Designing a minibinder against an Xre/MbcA/ParS-like antitoxin domain

The binder covers a mostly helical surface, where a tryptophan and several small nonpolar residues lie among arginines and acidic side chains. This surface belongs to the target, an antitoxin Xre/MbcA/ParS-like toxin-binding domain-containing protein from Actinomycetota.

Target sequence: MYRDDPLDDELELRALLGDEAVDGLHDAAPPGDRAPVEVALDVLRVLQGWVDETAAARWFAQPQKRLEGRTPLQALAGGAFEEVEDAGRAWAAAHG

Starting binder, 87 residues: GALELMRENRRNPREMRRYGLEISRVLKRRVGGNAELAAAALDFLSEFGKLERRYKKHPDDPAIVEEVLDYMERGLRALLERIRRAQ

A model of the two together, with the target as the first chain:
């Protein structure tokens, strides 16, 4: 049985966002069925085919009007998953 | 094309992700700055990514693999037709 190693996804996320950011997502424990790291990966996968990868990584750490001044990382840690997903798609549409 | 290669390589998640990225790049070029089409394409790609994550968790389940391929085929065909009509 072949499948991507979950550690490969984790290593990629750390390479792009930095270890401190990913550790922060792991340390957060908002309620619900999804983990912040999992949602961050989902958003990154959408952005990678559409916008410059370095710009996508920077977006995660920049305050966003759509997130009421929070960065996507902060909003993910707080459990605002759908909001970050929507913000990421809107940003990609504008910057792609 | 890419759909045929995805079906031939359906048990190889690394190859499926690579083909998904190629399709994303094609869609970006084809929407050509049209905001409504870009939003539709990004919605499709987001849903595809969530299905692909489910596939990675259940790679031996042929029903999940077929669901991913059917979603991609139907969704891509519909988007390309919508783009064609807008031109």
């Amino acid at each position: 049985m072949y499948r991507d190693d979950p550690l490969d996804d984790e290593l990629e996320l750390r390479a792009l966002l930095g270890d401190e950011a990913v550790d922060g997502l792991h340390d957060a424990a908002p309620p619900g069925d999804r983990a912040p790291v999992e949602v961050a990966l989902d958003v990154l996968r959408v952005l990678q085919g559409w916008v410059d990868e370095t710009a996508a990584a920077r977006w995660f750490a920049q305050p966003q009007k759509r997130l009421e001044g929070r960065t996507p990382l902060q909003a993910l840690a707080g459990g605002a998953f759908e909001e970050v997903e929507d913000a990421g798609r809107a940003w990609a549409a504008a910057h792609g | 094309g890419a759909l045929e290669l995805m079906r031939e390589n359906r048990r190889n998640p690394r190859e499926m992700r690579r083909y998904g990225l190629e399709i994303s790049r094609v869609l970006k070029r084809r929407v050509g700055g049209n905001a409504e089409l870009a939003a539709a394409a990004l919605d499709f790609l987001s849903e595809f990514g969530k299905l692909e994550r489910r596939y990675k968790k259940h790679p031996d389940d042929p029903a999940i693999v077929e669901e991913v391929l059917d979603y991609m085929e139907r969704g891509l065909r519909a988007l390309l037709e919508r783009i064609r009509r807008a031109q």

The binder meets the target mainly through its second and third helices. All structures and outcomes here are computed predictions, and none has been measured. Each mutation is made in the working design, the best so far, and judged against it.

1. Binder A38, in helix 3, only grazes target W50 and A93. What is the predicted verdict on A38->K? Result: highly beneficial. The lysine rests against W50 and hydrogen-bonds to the backbone of A93, so its long stem and charged tip probably both help. K38 enters the working design.

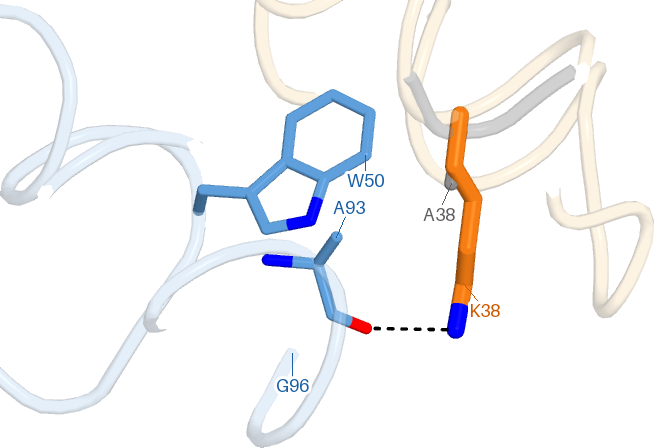
A38->K is shown with the old side chain in gray, the new one in orange, and target W50, A93 and G96 in blue. In every panel, a dashed line is a polar contact in that particular model; the description keeps to bonds found in a majority of the models.

2. Binder K56, in helix 3, lies against target D4 and forms a salt bridge with D9. Is predicted binding gained or reduced with K56->M? Result: reduced. Methionine only brushes D4, and binder S24 loses its hydrogen bond to target G49. This acidic patch seems to prefer a positive charge, and K56 stays.

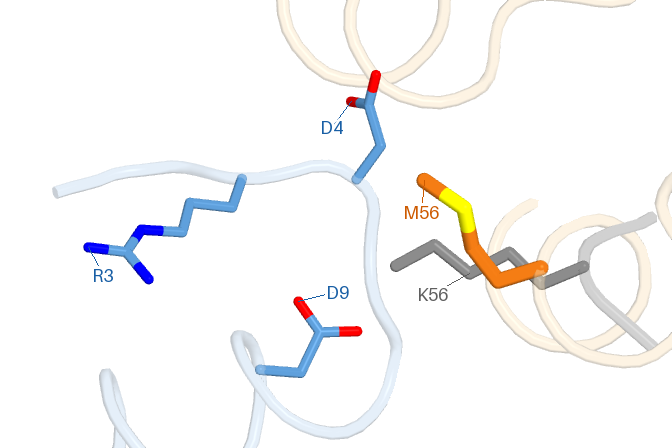
K56->M is shown with target R3, D4 and D9.

3. Binder L27, in helix 2, has only slight contact with target W50. Is L27->I expected to let the binder engage the target more strongly? Result: no, less strongly. Isoleucine settles against W50 and binder K56 gains a salt bridge to target D4, so the contacts do not explain the loss. L27 is kept.

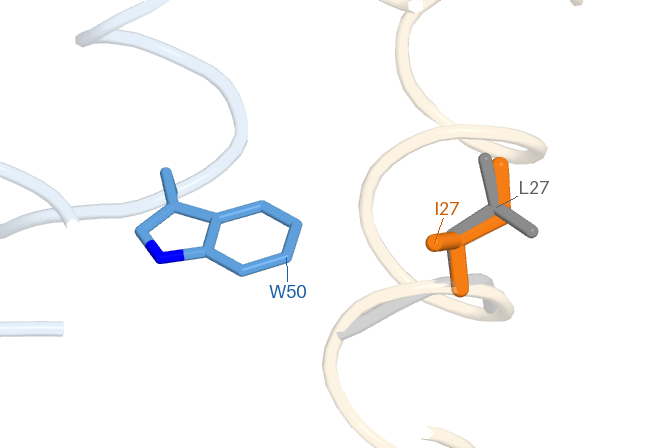
L27->I is shown beside target W50.

4. Binder L42, in helix 3, nestles among target W50, R89, A92 and A93. Is L42->Y tolerated without loss of predicted affinity? Result: no, much affinity is lost. Tyrosine reaches target V46 and G88 and hydrogen-bonds to the R89 backbone, but gives up W50 and A93. The ring is probably too large to sit where leucine does, and L42 remains.

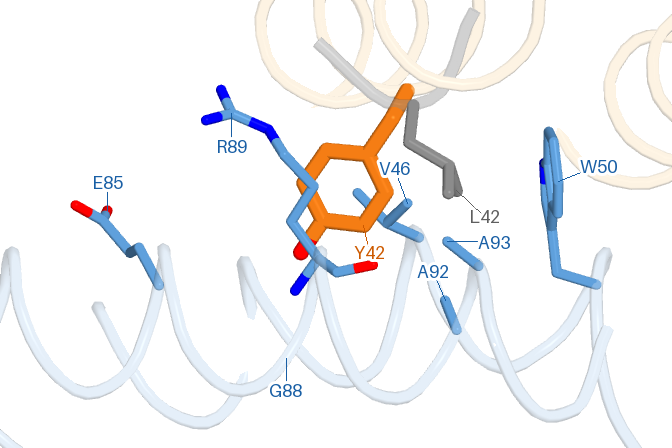
L42->Y is shown among target V46, W50, G88, R89, A92 and A93.

5. Binder R53, in helix 3, forms salt bridges with target E38 and D42. How does predicted affinity change with R53->Y? Result: it falls. Tyrosine still leans on E38, but a neutral ring cannot replace the charge pairing, which likely accounts for the drop. The working design keeps R53.

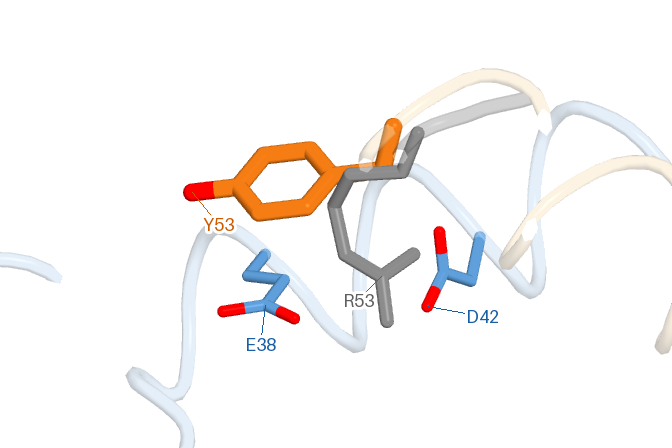
R53->Y is shown with target E38 and D42.

6. Binder E15 sits in a loop, in faint contact with target Y2 and D4. What is the computed verdict on E15->Q? Result: detrimental. Glutamine makes no lasting contact with the target. Removing a negative charge near D4 might seem helpful, and the contacts offer little explanation for the loss. E15 stays.

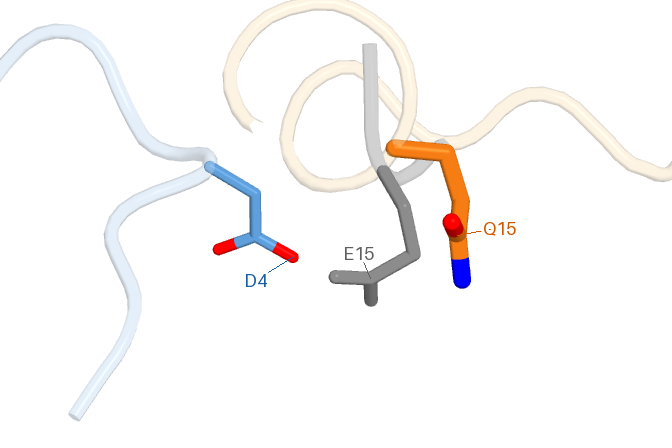
E15->Q is shown with target D4.

7. Binder K38 lies along target W50 and hydrogen-bonds to the A93 backbone. Is modelled binding gained or reduced with K38->R? Result: neither; it is about unchanged. Arginine keeps the W50 contact and bonds to the backbone of target A92, A93 and G96, while binder S24 loses its bond to target G49. Either long, positive side chain appears to serve, and K38 is retained.

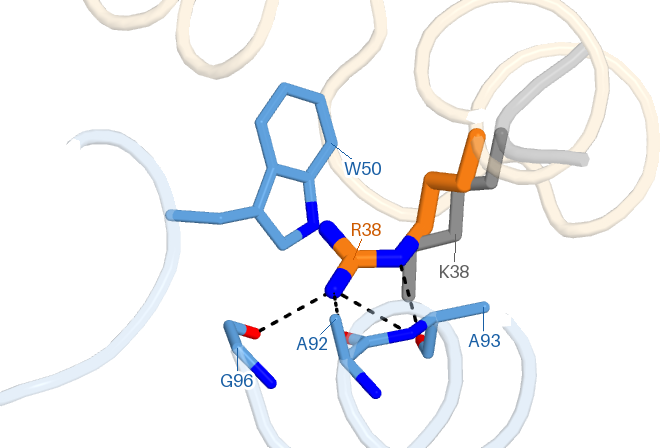
K38->R is shown with target W50, A92, A93 and G96.

8. Binder S24, in helix 2, sits against target G49 and hydrogen-bonds to its backbone. Is S24->N predicted to make the binder engage more strongly? Result: no, far less strongly. Asparagine bonds instead to the backbone of target R45, V46 and Q48. Binder P13 and R25 gain contacts, but binder K28 loses its bond to the target W50 backbone. The larger side chain may disturb a close fit at G49, and S24 is kept.

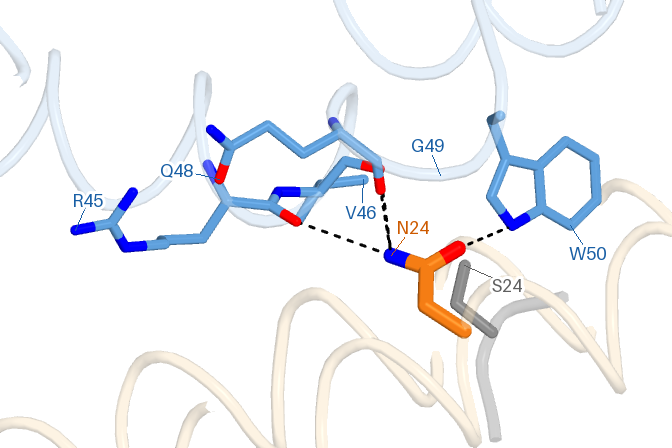
S24->N is shown with target R45, V46, Q48, G49 and W50.

9. Back in the loop, binder E15 just reaches target Y2 and D4. Is E15->I tolerated without loss of computed affinity? Result: no, affinity is lost. Isoleucine finds no stable partner, although binder K56 gains a salt bridge to D4. Since polar and nonpolar replacements both lose, the glutamate's charge may matter within the binder itself. E15 remains.

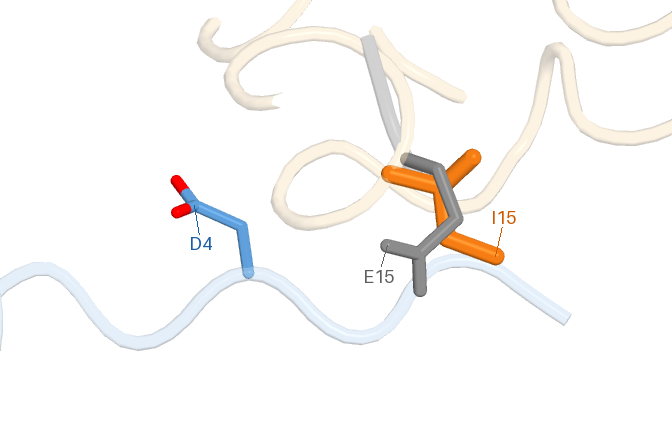
E15->I is shown with target D4.

10. Binder K38 combines contact with target W50 and a hydrogen bond to the A93 backbone. What happens to predicted affinity with K38->F? Result: it falls sharply. Phenylalanine touches both residues, but its ring cannot donate that bond. Together with the alanine, lysine and arginine designs, this suggests that the site rewards a positive, hydrogen-bonding tip. K38 stays.

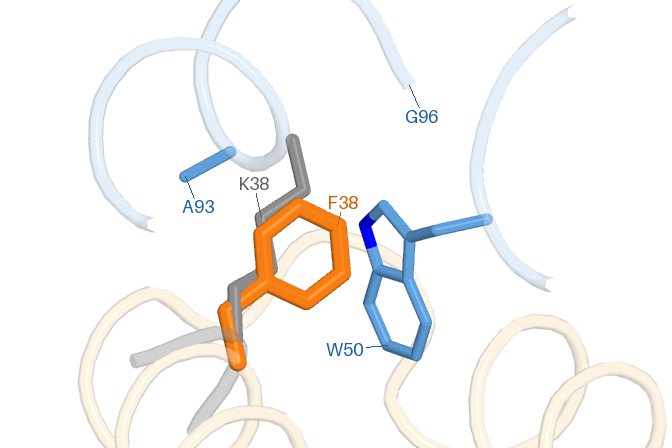
K38->F is shown with target W50, A93 and G96.

11. Binder G49, in helix 3, makes only marginal contact with target D42. What is the predicted verdict on G49->W? Result: beneficial. Tryptophan lies across target R45 and V46, and binder R53 now rests against D42. The broad ring probably covers surface that glycine leaves bare. W49 joins K38 in the working design.

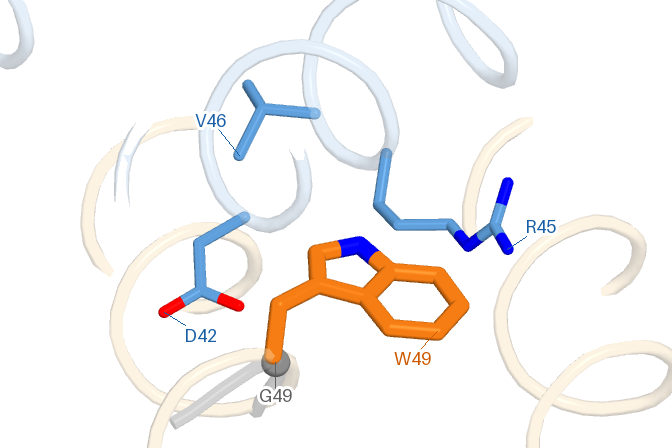
The binder's G49->W is shown with target D42, R45 and V46.

12. Binder L45, in helix 3, presses against target W50. In the model, will L45->V let the binder engage more strongly? Result: no, less strongly. Valine contacts target V46 instead. Binder S24 trades its packing against target G49 for hydrogen bonds to W50, and binder R14 pairs with target D8. Valine is probably too short to support W50 as leucine does, and L45 is retained.

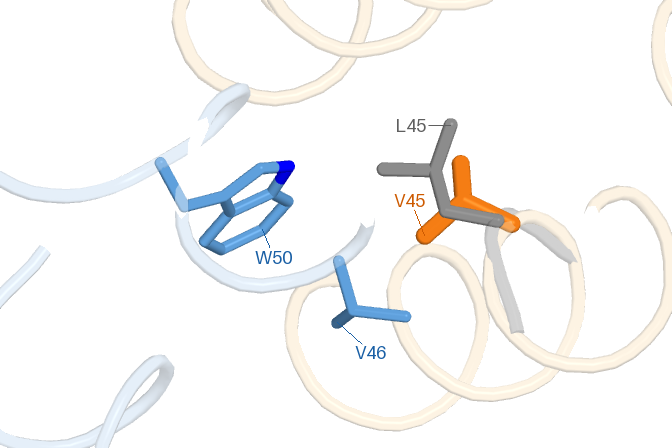
L45->V is shown with target V46 and W50.

13. Binder R25, in helix 2, skims target G49. Is predicted binding gained or reduced with R25->E? Result: neither; it is essentially unchanged. Glutamate touches G49 just as lightly, so charge seems to matter little at this peripheral position. The working design keeps R25.

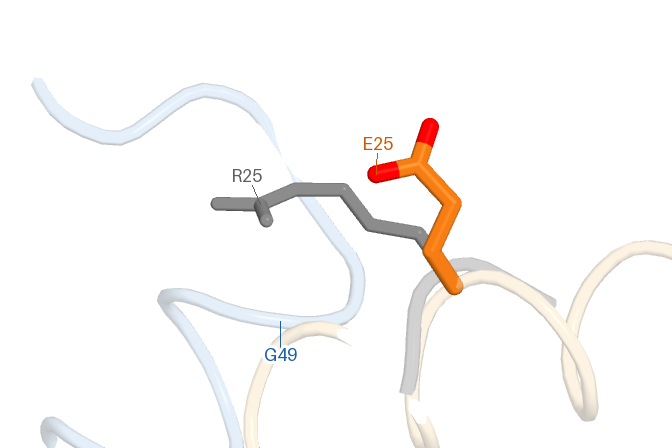
R25->E is shown beside target G49.

14. Binder S46, in helix 3, hydrogen-bonds to target R89. Is S46->D tolerated without loss of predicted affinity? Result: no, affinity is lost. Aspartate forms a salt bridge with R89 but also sits close to the negative target E85. That repulsion, perhaps with the cost of shedding water from a charged group, may outweigh the new pairing. S46 stays.

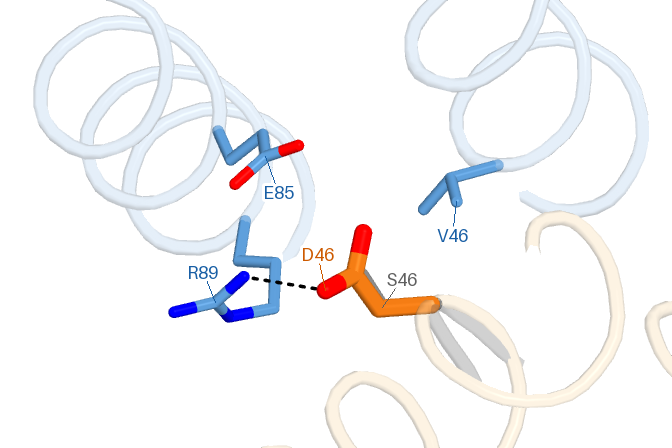
S46->D is shown with target V46, E85 and R89.

15. Binder K28, in helix 2, touches target W50 and G96 and hydrogen-bonds to the W50 backbone. How does predicted affinity respond to K28->A? Result: it holds roughly steady. Alanine keeps only the packing against W50, and binder R53 eases away from target D42. The lysine's additional contacts apparently add little, but with no clear gain, K28 remains.

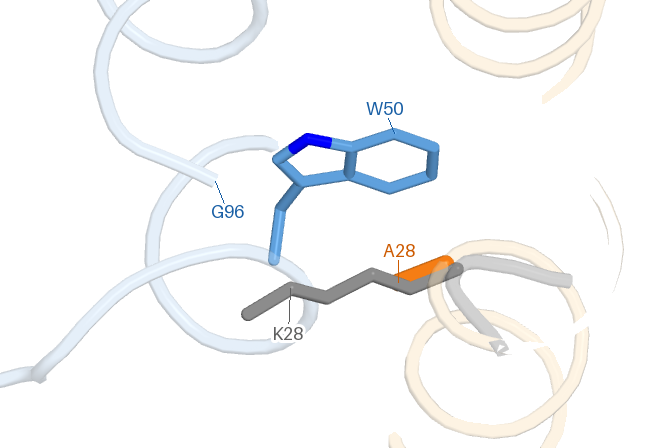
K28->A is shown with target W50 and G96.

16. Binder L42 occupies the space bordered by target W50, R89, A92 and A93. What is the modelled verdict on L42->W? Result: strongly detrimental. Tryptophan reaches target V46, L47 and G88 but leaves W50 and A93, and binder S46 loses its bond to R89. As with tyrosine, a large ring seems unable to reproduce leucine's fit. L42 is kept.

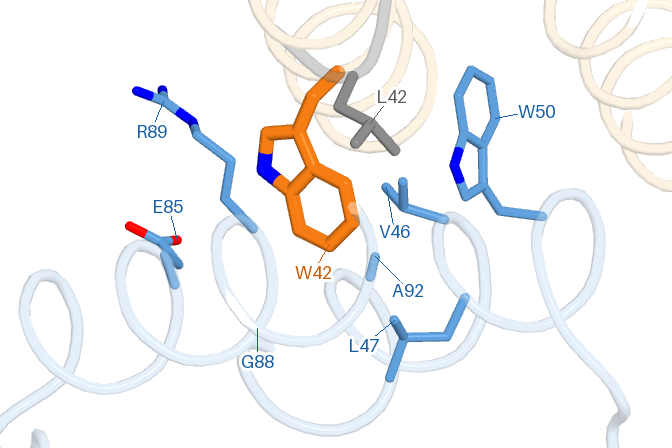
L42->W is shown among target V46, L47, W50, G88, R89 and A92.

The best design overall carries A38->K and G49->W. It is predicted to be a far better binder than the starting design, and its interface is modelled with confidence.

Final binder: GALELMRENRRNPREMRRYGLEISRVLKRRVGGNAELKAAALDFLSEFWKLERRYKKHPDDPAIVEEVLDYMERGLRALLERIRRAQ

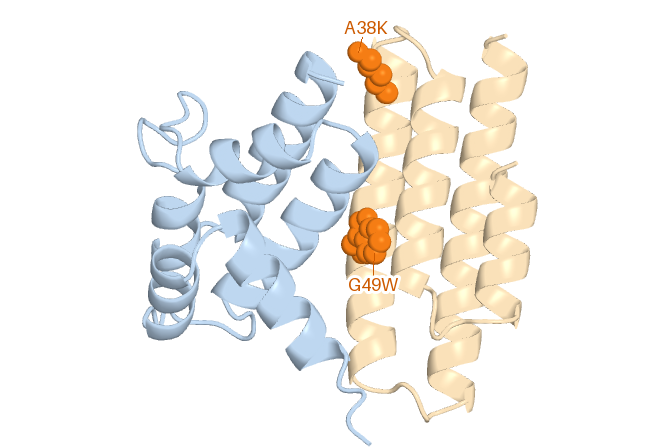
The final complex is shown with the target in pale blue, the binder in pale orange, and the side chains that differ from the start as orange spheres.

The predictions favor a close nonpolar fit around target W50, with leucines at binder positions 42 and 45. Beside it, they favor lysine or arginine at binder 38 to reach the target backbone near A93, and tryptophan over glycine at binder 49 to cover target R45 and V46. Small serines suit binder 24, against target G49, and binder 46, next to target R89. The positive binder residues R53 and K56 complement the acidic target residues E38, D42 and D9.

The predictions most strongly disfavor aromatic rings at binder 38 or 42 and asparagine at 24. They also argue against shortening L45, neutralizing R53, K56 or E15, putting isoleucine at 27, or placing an acid at binder 46 near target E85. Binder positions 25 and 28 look more forgiving, though each is tested with only one substitution.